Designing a minibinder for a clostridial FHA domain

How does a small helical protein grip a surface that mixes opposite charges with greasy side chains? The site on this target, an FHA domain-containing protein from Clostridium sp., offers arginines, aspartates and asparagines among leucines and a proline, mostly on loops. A binder has to cover the nonpolar patches without leaving nearby polar groups stranded.

The target sequence is: MVRLEPVEAGGTVIQISYIPFTLGKHPGLSDACIDRPTVSRLHARIDQKEGIYILTDLNSTNGTSVNGYPLQANETVSLGNGDSIYLADVGYKFWEHR

The 66-residue starting binder is: MKRKIRKALEALRARTSADSPDRPRVDTALGAAEKGELTDEELMNAIEVLAKRIPGSRDLIAEVRQ

Predicted structure:
């Protein structure tokens, strides 16, 4: 139900089946392995605070943005249904319903 | 800082059974810390994730950051 749908055609949907949920390239410490050269080993983390999904940039090399807003290192923002998330140049839509 | 990180990871490991689904992540993080394969910041993220999953462990996050 909660998921990241890729912007790029043919990309893989990432199901957010538990939290905390780390996004990155590290095969053993990322919960979804995004094997793209621009993505950091531990790039961003999805979590929940008081029932609201949040996203934290994990001091990534190439940055994280939400709806075009570039996060600072270790910055956390709230996520809403339909938000666009970019890990470097790798884009997703965040859906928590439907 | 590395000493605090290793102590926190060891404490997390002590709180997981051998069959715990968290055991492989703890062991991966400890191995990476010992070998210098990840930055302190990357290891802090692993600690935060594990501390939120393993009951009674959230105090370890604050202890390492001091």
């Amino acid at each position: 139900m909660v998921r990241l749908e890729p912007v790029e055609a043919g990309g893989t949907v990432i199901q957010i089946s538990y939290i905390p949920f780390t996004l990155g390239k590290h095969p053993g410490l990322s919960d979804a392995c995004i094997d793209r050269p621009t993505v950091s080993r531990l790039h961003a983390r999805i979590d929940q605070k008081e029932g609201i999904y949040i996203l934290t940039d994990l001091n990534s090399t190439n940055g994280t943005s939400v709806n075009g807003y570039p996060l600072q290192a270790n910055e956390t923002v709230s996520l809403g249904n339909g938000d666009s998330i970019y890990l470097a140049d790798v884009g997703y839509k965040f859906w928590e319903h439907r | 800082m590395k000493r605090k990180i290793r102590k926190a990871l060891e404490a997390l490991r002590a709180r997981t059974s051998a069959d715990s689904p968290d055991r492989p992540r703890v062991d991966t993080a400890l191995g990476a810390a010992e070998k210098g394969e990840l930055t302190d910041e990357e290891l802090m993220n692993a600690i935060e994730v594990l501390a939120k999953r393993i009951p009674g462990s959230r105090d370890l996050i604050a202890e390492v950051r001091q």

All structures and binding effects here come from computation, and none has been measured.

At the start, the binder's second helix lies against target L29 and D31, and the following loop meets target R41. The third helix runs past target N59, N74, L42, L58, R45, P20 and D47. Each candidate makes one or more swaps in the running best and is compared with it.

1. What does T16S, in a binder loop, do? The ranking stays about the same. Neither threonine nor serine has a steady target contact, so removing the methyl group changes nothing directly at the interface. Elsewhere, binder N45 loses its hydrogen bond to target R45 at no evident cost. The starting design remains the running best.

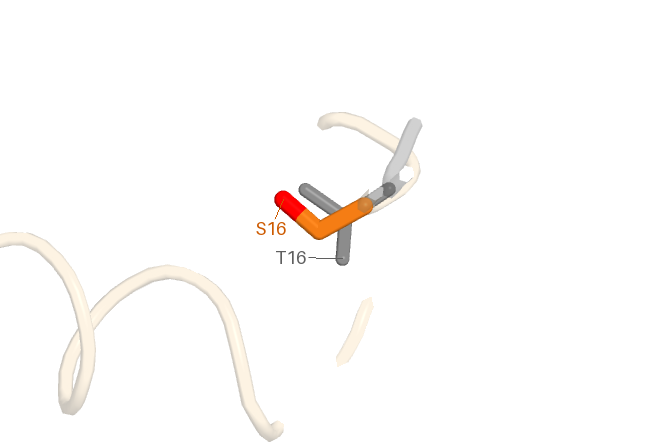
T16S, with no target residue near enough to draw; close-ups show old side chains in gray, new ones in orange and target residues in blue. Here and below, any dashes link polar atoms that lie close in one sampled model; the description keeps to bonds found in a majority of the models.

2. How does E41D, on the third helix, fare? No real change is predicted. The glutamate hydrogen-bonds to target N59 and N74 and rests against N59, whereas the shorter aspartate keeps only the bond to N59. Binder N45 picks up a hydrogen bond to target T22, which may compensate. The swap is not kept.

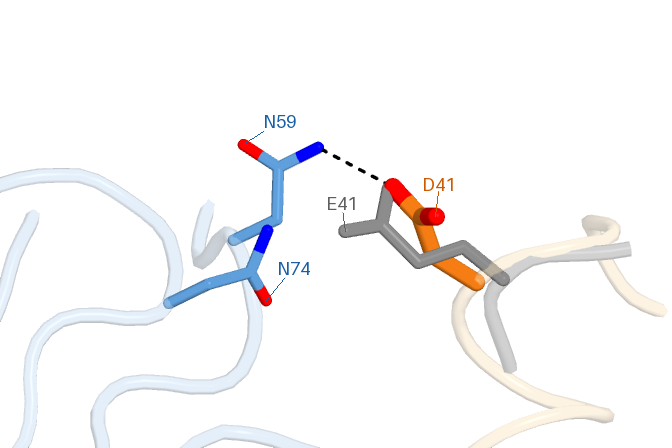
E41D beside target N59 and N74.

3. What follows from E37P, E42D and R53F together? A large loss is predicted, and the binder has no reliable placement. In the running best, the backbone of binder E37 hydrogen-bonds to target R41, and binder E42 forms a salt bridge with that arginine while touching target L42. Proline may distort the loop, and aspartate may fall short of the arginine. Binder R53 only grazes target Y18 and P20, but no swap can be singled out.

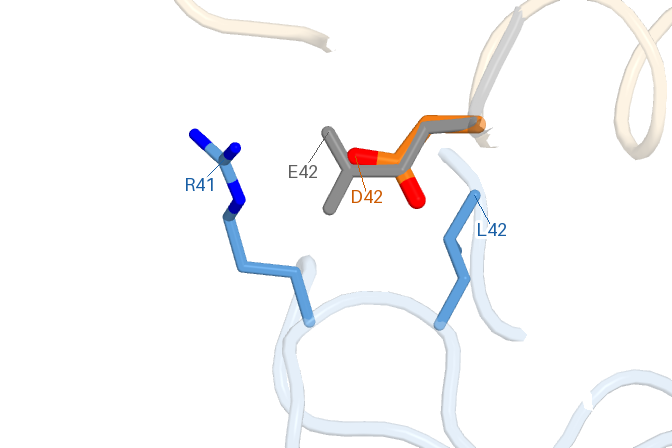
E42D, laid onto the earlier pose, with target R41 and L42.

4. And E37Q with L38A and E42R? This candidate ranks far lower, with no dependable bound arrangement. All three original residues meet target R41: E37 through its backbone, L38 by packing and E42 by charge. Alanine offers less surface, and the new arginine would face a like charge, so the support around target R41 plausibly gives way.

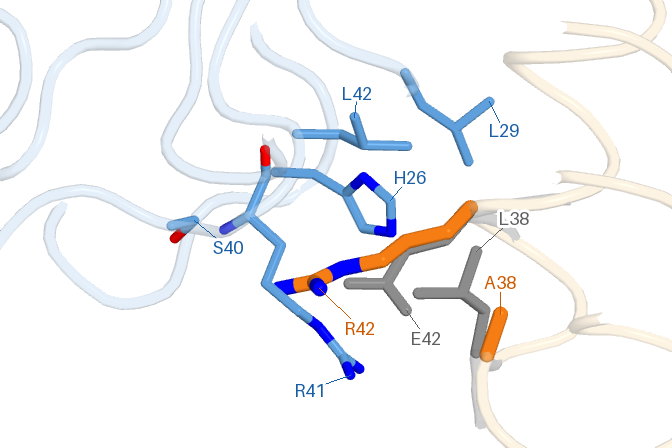
E42R and L38A, laid onto the earlier pose, near target H26, L29, R41 and L42.

5. Where do E41Q, V49A and K52R leave the design? It ranks about level. Binder Q41 only brushes target N59 and N74, and A49 largely gives up valine's contact with target P20. Binder R52 does what lysine did, lying on P20 and pairing with target D47. Binder A29 settles against target L29, while a few contacts elsewhere fade. The lost contacts appear dispensable in this combination, but nothing is carried forward.

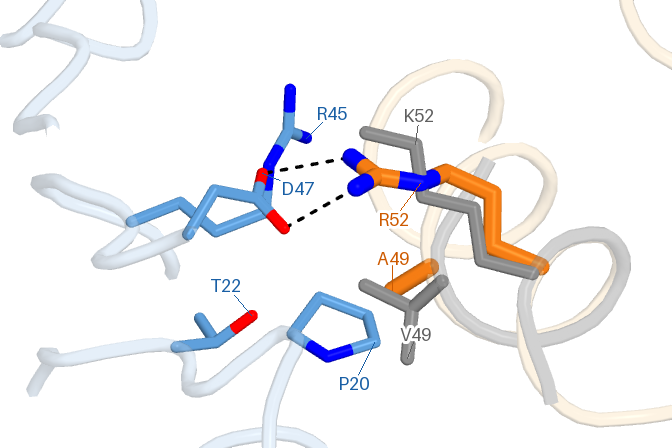
K52R and V49A with target P20, T22, R45 and D47.

6. What about A29G, L38V and E48I? The predicted effect is roughly neutral. Binder position 29 hardly touches target L29 either way, and V38 still leans on target R41, so a smaller hydrophobic residue can apparently serve there. Binder I48 gives up the salt bridge to target R45, suggesting that this pair is not essential. The running best is unchanged.

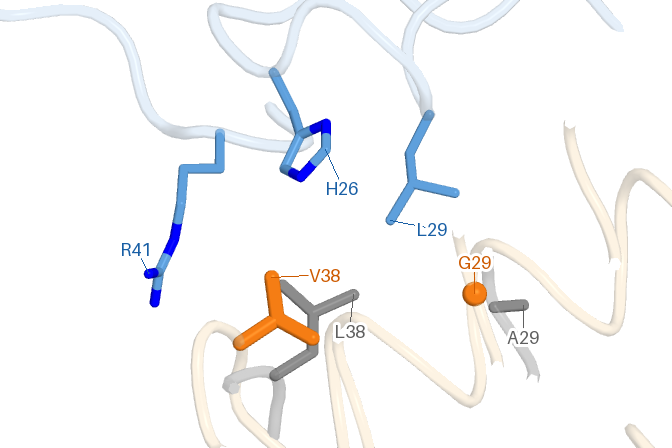
L38V and A29G near target H26, L29 and R41.

7. What happens with K7R, on the first helix? It is computed to be favorable. Neither lysine nor arginine touches the target steadily, and binder N45 actually loses its hydrogen bond to target R45. The contacts do not explain the gain, though an effect on the binder's own fold is possible. This candidate becomes the running best.

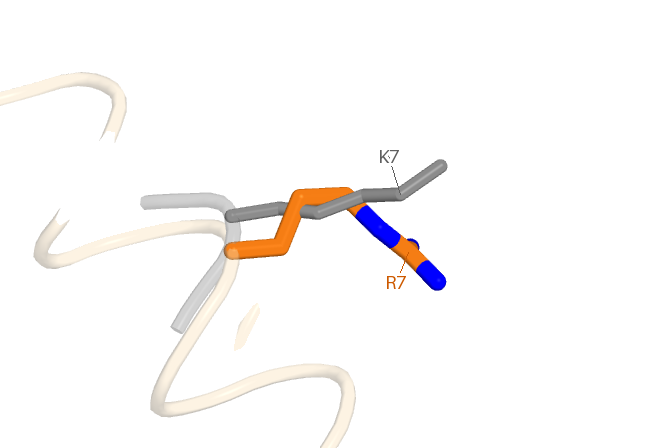
K7R, with no target residue close enough to draw.

8. How do E37Q, E41R and A46I work together? They are predicted to weaken binding greatly. Binder Q37 keeps the backbone bond to target R41. The arginine at binder position 41 shifts its hydrogen bond from target N59 to N74, and I46 presses on target L29 and L42, which alanine scarcely reached. Meanwhile, binder R25 loses its bond to the backbone of target L29, and binder T28 leaves target G28. The added bulk may push the second helix away, or removing two acids may make the binder less attractive to the target's arginines.

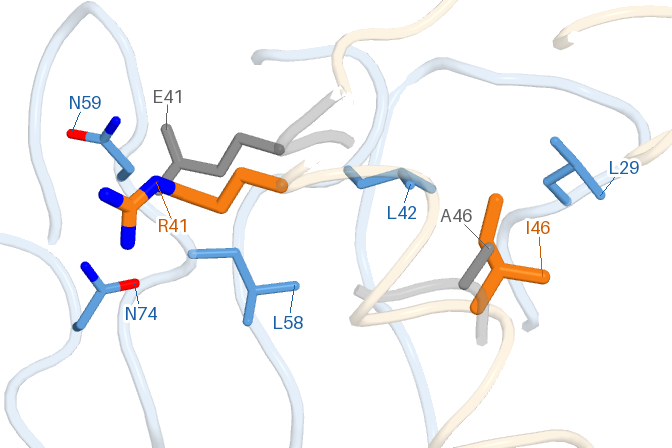
E41R and A46I with target L29, L42, L58, N59 and N74.

9. What comes of E37L, E42N and E48G? The result is a large predicted loss, with the docking left uncertain. Neutral asparagine cannot reproduce binder E42's salt bridge to target R41, and glycine cannot replace binder E48's bridge to target R45. Since the latter was expendable in candidate 6, suspicion falls more on the swaps at binder positions 37 and 42, or on glycine loosening the helix.

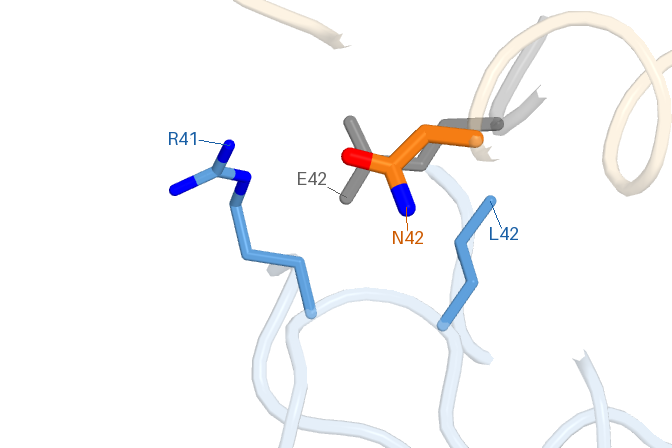
E42N beside target R41 and L42.

10. What is the effect of R25I, E37I and N45Q? The set is computed to be strongly unfavorable, and no convincing complex emerges. Binder R25, on the second helix, does three jobs: it lies along target L29, hydrogen-bonds to its backbone and pairs with target D31. Isoleucine could supply only the nonpolar part. The other swaps alter the loop by target R41 and the residue on target L58, so the cause may be shared.

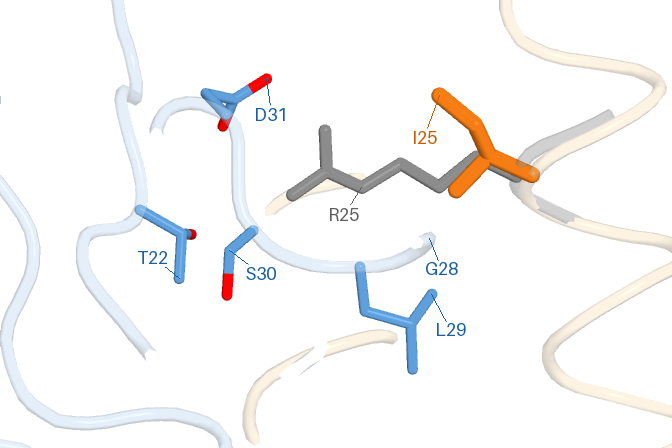
R25I, laid onto the earlier pose, with target G28, L29, S30 and D31.

11. How does the design respond to R25E, A46Q and R53Y? It ranks much lower and finds no settled position. Glutamate at binder position 25 would put an acid beside target D31, turning attraction into repulsion. Binder A46 and R53 made only glancing contacts, but their replacements could also contribute, particularly a larger, polar glutamine beside target L29 and L42.

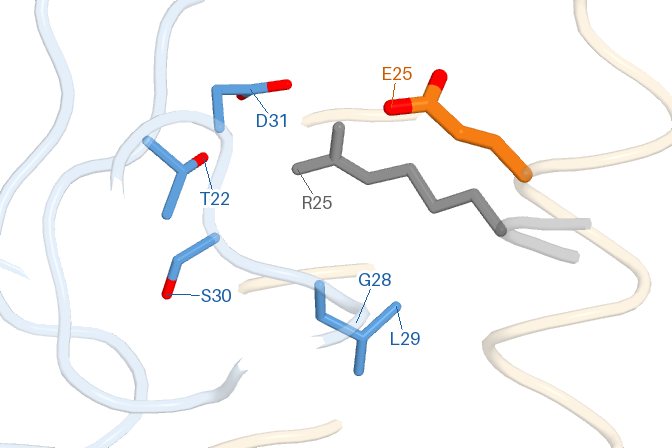
R25E near target G28, L29, S30 and D31.

12. What do T16S, M44Q and N45Y bring? They are predicted to strengthen binding. Binder Y45 keeps the contact with target L58 and adds a hydrogen bond to target N74. A ring tipped with a hydroxyl suits a leucine bordered by a polar residue. Binder positions 16 and 44 have no steady target contact, and T16S alone was neutral, so tyrosine is the likeliest contributor, although it is not tested separately. The gain comes despite binder R65 approaching the like-charged target R45. All three swaps join K7R in the running best.

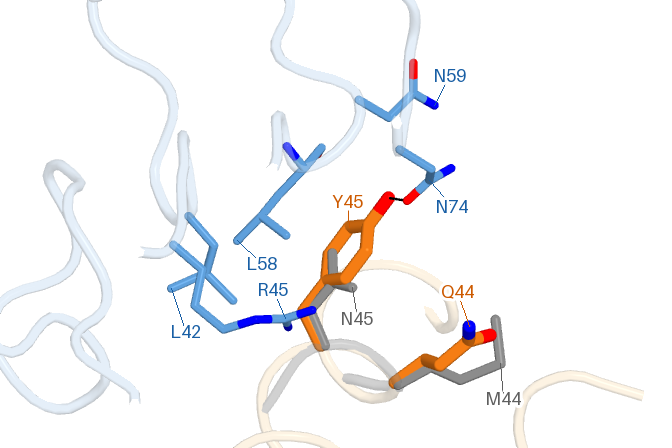
N45Y and M44Q near target R45, L58, N59 and N74.

13. What changes with R25K, K52M and R53W? The candidate ranks lower. Binder K25 preserves the salt bridge to target D31 but neither packs against target L29 nor bonds to its backbone. Binder M52 stays on target P20, shedding both the pairing with target D47 and the like-charge approach to target R45. Binder W53 spreads over target Y18, I19 and P20. The extra nonpolar contact seemingly fails to repay what positions 25 and 52 give up.

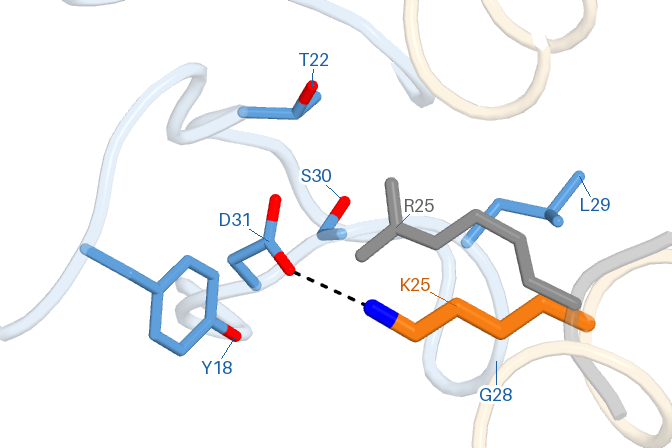
R25K with target G28, L29, S30 and D31.

14. How do A14L, V49K and K52R turn out? The predicted loss is large, and the binding mode becomes unclear. K52R was tolerated in candidate 5, which points toward the other swaps. Lysine at binder position 49 would replace a compact contact on target P20 with a long, charged chain near target R45. Binder A14 makes no steady target contact, but leucine there could disturb the fold.

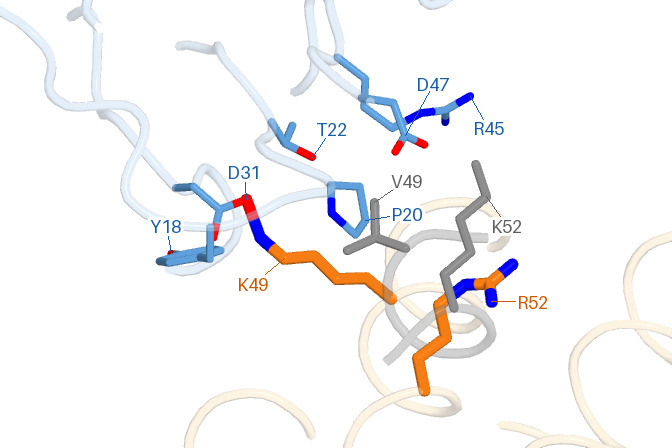
V49K and K52R near target P20, T22, R45 and D47.

15. What results from R25P, E42G and V49L? The ranking drops sharply, and the modelled pose cannot be trusted. The first two swaps remove the side chains that pair with target D31 and R41, and both proline and glycine tend to destabilize helices. These changes are drastic enough that little can be inferred about leucine against target P20.

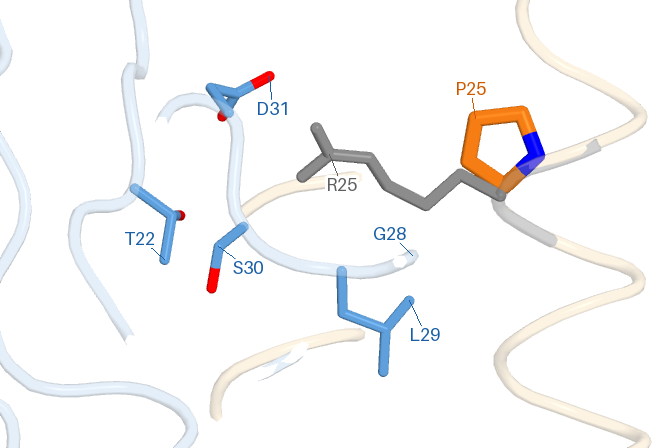
R25P, laid onto the earlier pose, with target G28, L29, S30 and D31.

16. What do T28Q, E41L and E42F do? They are computed to be highly unfavorable, leaving no well-defined complex. Binder T28 fits against target G28 and L29, where glutamine may be too long. Leucine cannot make binder E41's hydrogen bond to target N59, nor can phenylalanine make binder E42's salt bridge to target R41. Two hydrophobic residues probably suit this polar patch poorly.

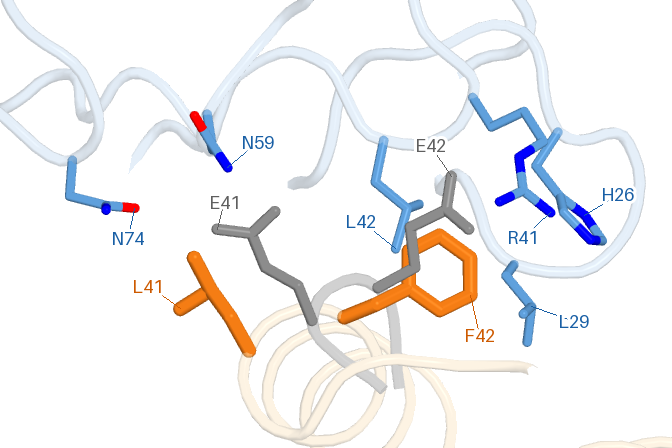
E42F and E41L near target R41, L42, N59 and N74.

The best design overall is candidate 12, which carries K7R, T16S, M44Q and N45Y and ranks far higher than the start, with a confidently predicted interface.

Its sequence is: MKRKIRRALEALRARSSADSPDRPRVDTALGAAEKGELTDEELQYAIEVLAKRIPGSRDLIAEVRQ

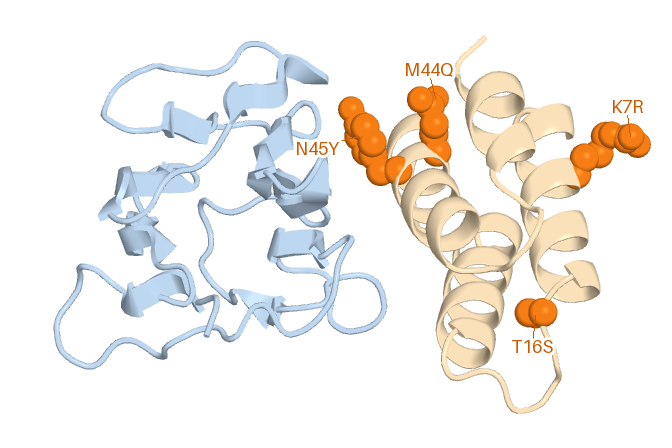
The final complex, with the target pale blue, the binder pale orange and the side chains that differ from the start as orange spheres.

What does this target want? The predictions favor arginine at binder position 25, to engage target L29 and D31 at once, and glutamate at 42, to pair with target R41. They also favor keeping binder E37, although its backbone contact does not explain a side-chain preference. Every candidate that changes one of these positions ranks lower, but always with other swaps present, so their individual importance is inferred.

Around these anchors, the favored binder has a hydrophobic residue at 38 against target R41, tyrosine at 45 to span target L58 and N74, a small nonpolar residue at 49 by target P20, and lysine or arginine at 52 for target D47. Binder position 41 tolerates aspartate or glutamine, and the salt bridge from 48 seems optional. Arginine at 7 is favored for reasons the interface does not reveal. The predictions argue against reversing the anchoring charges, placing proline or glycine at those positions, adding bulk at binder positions 46 and 49, and trading polar partners for more hydrophobic contact.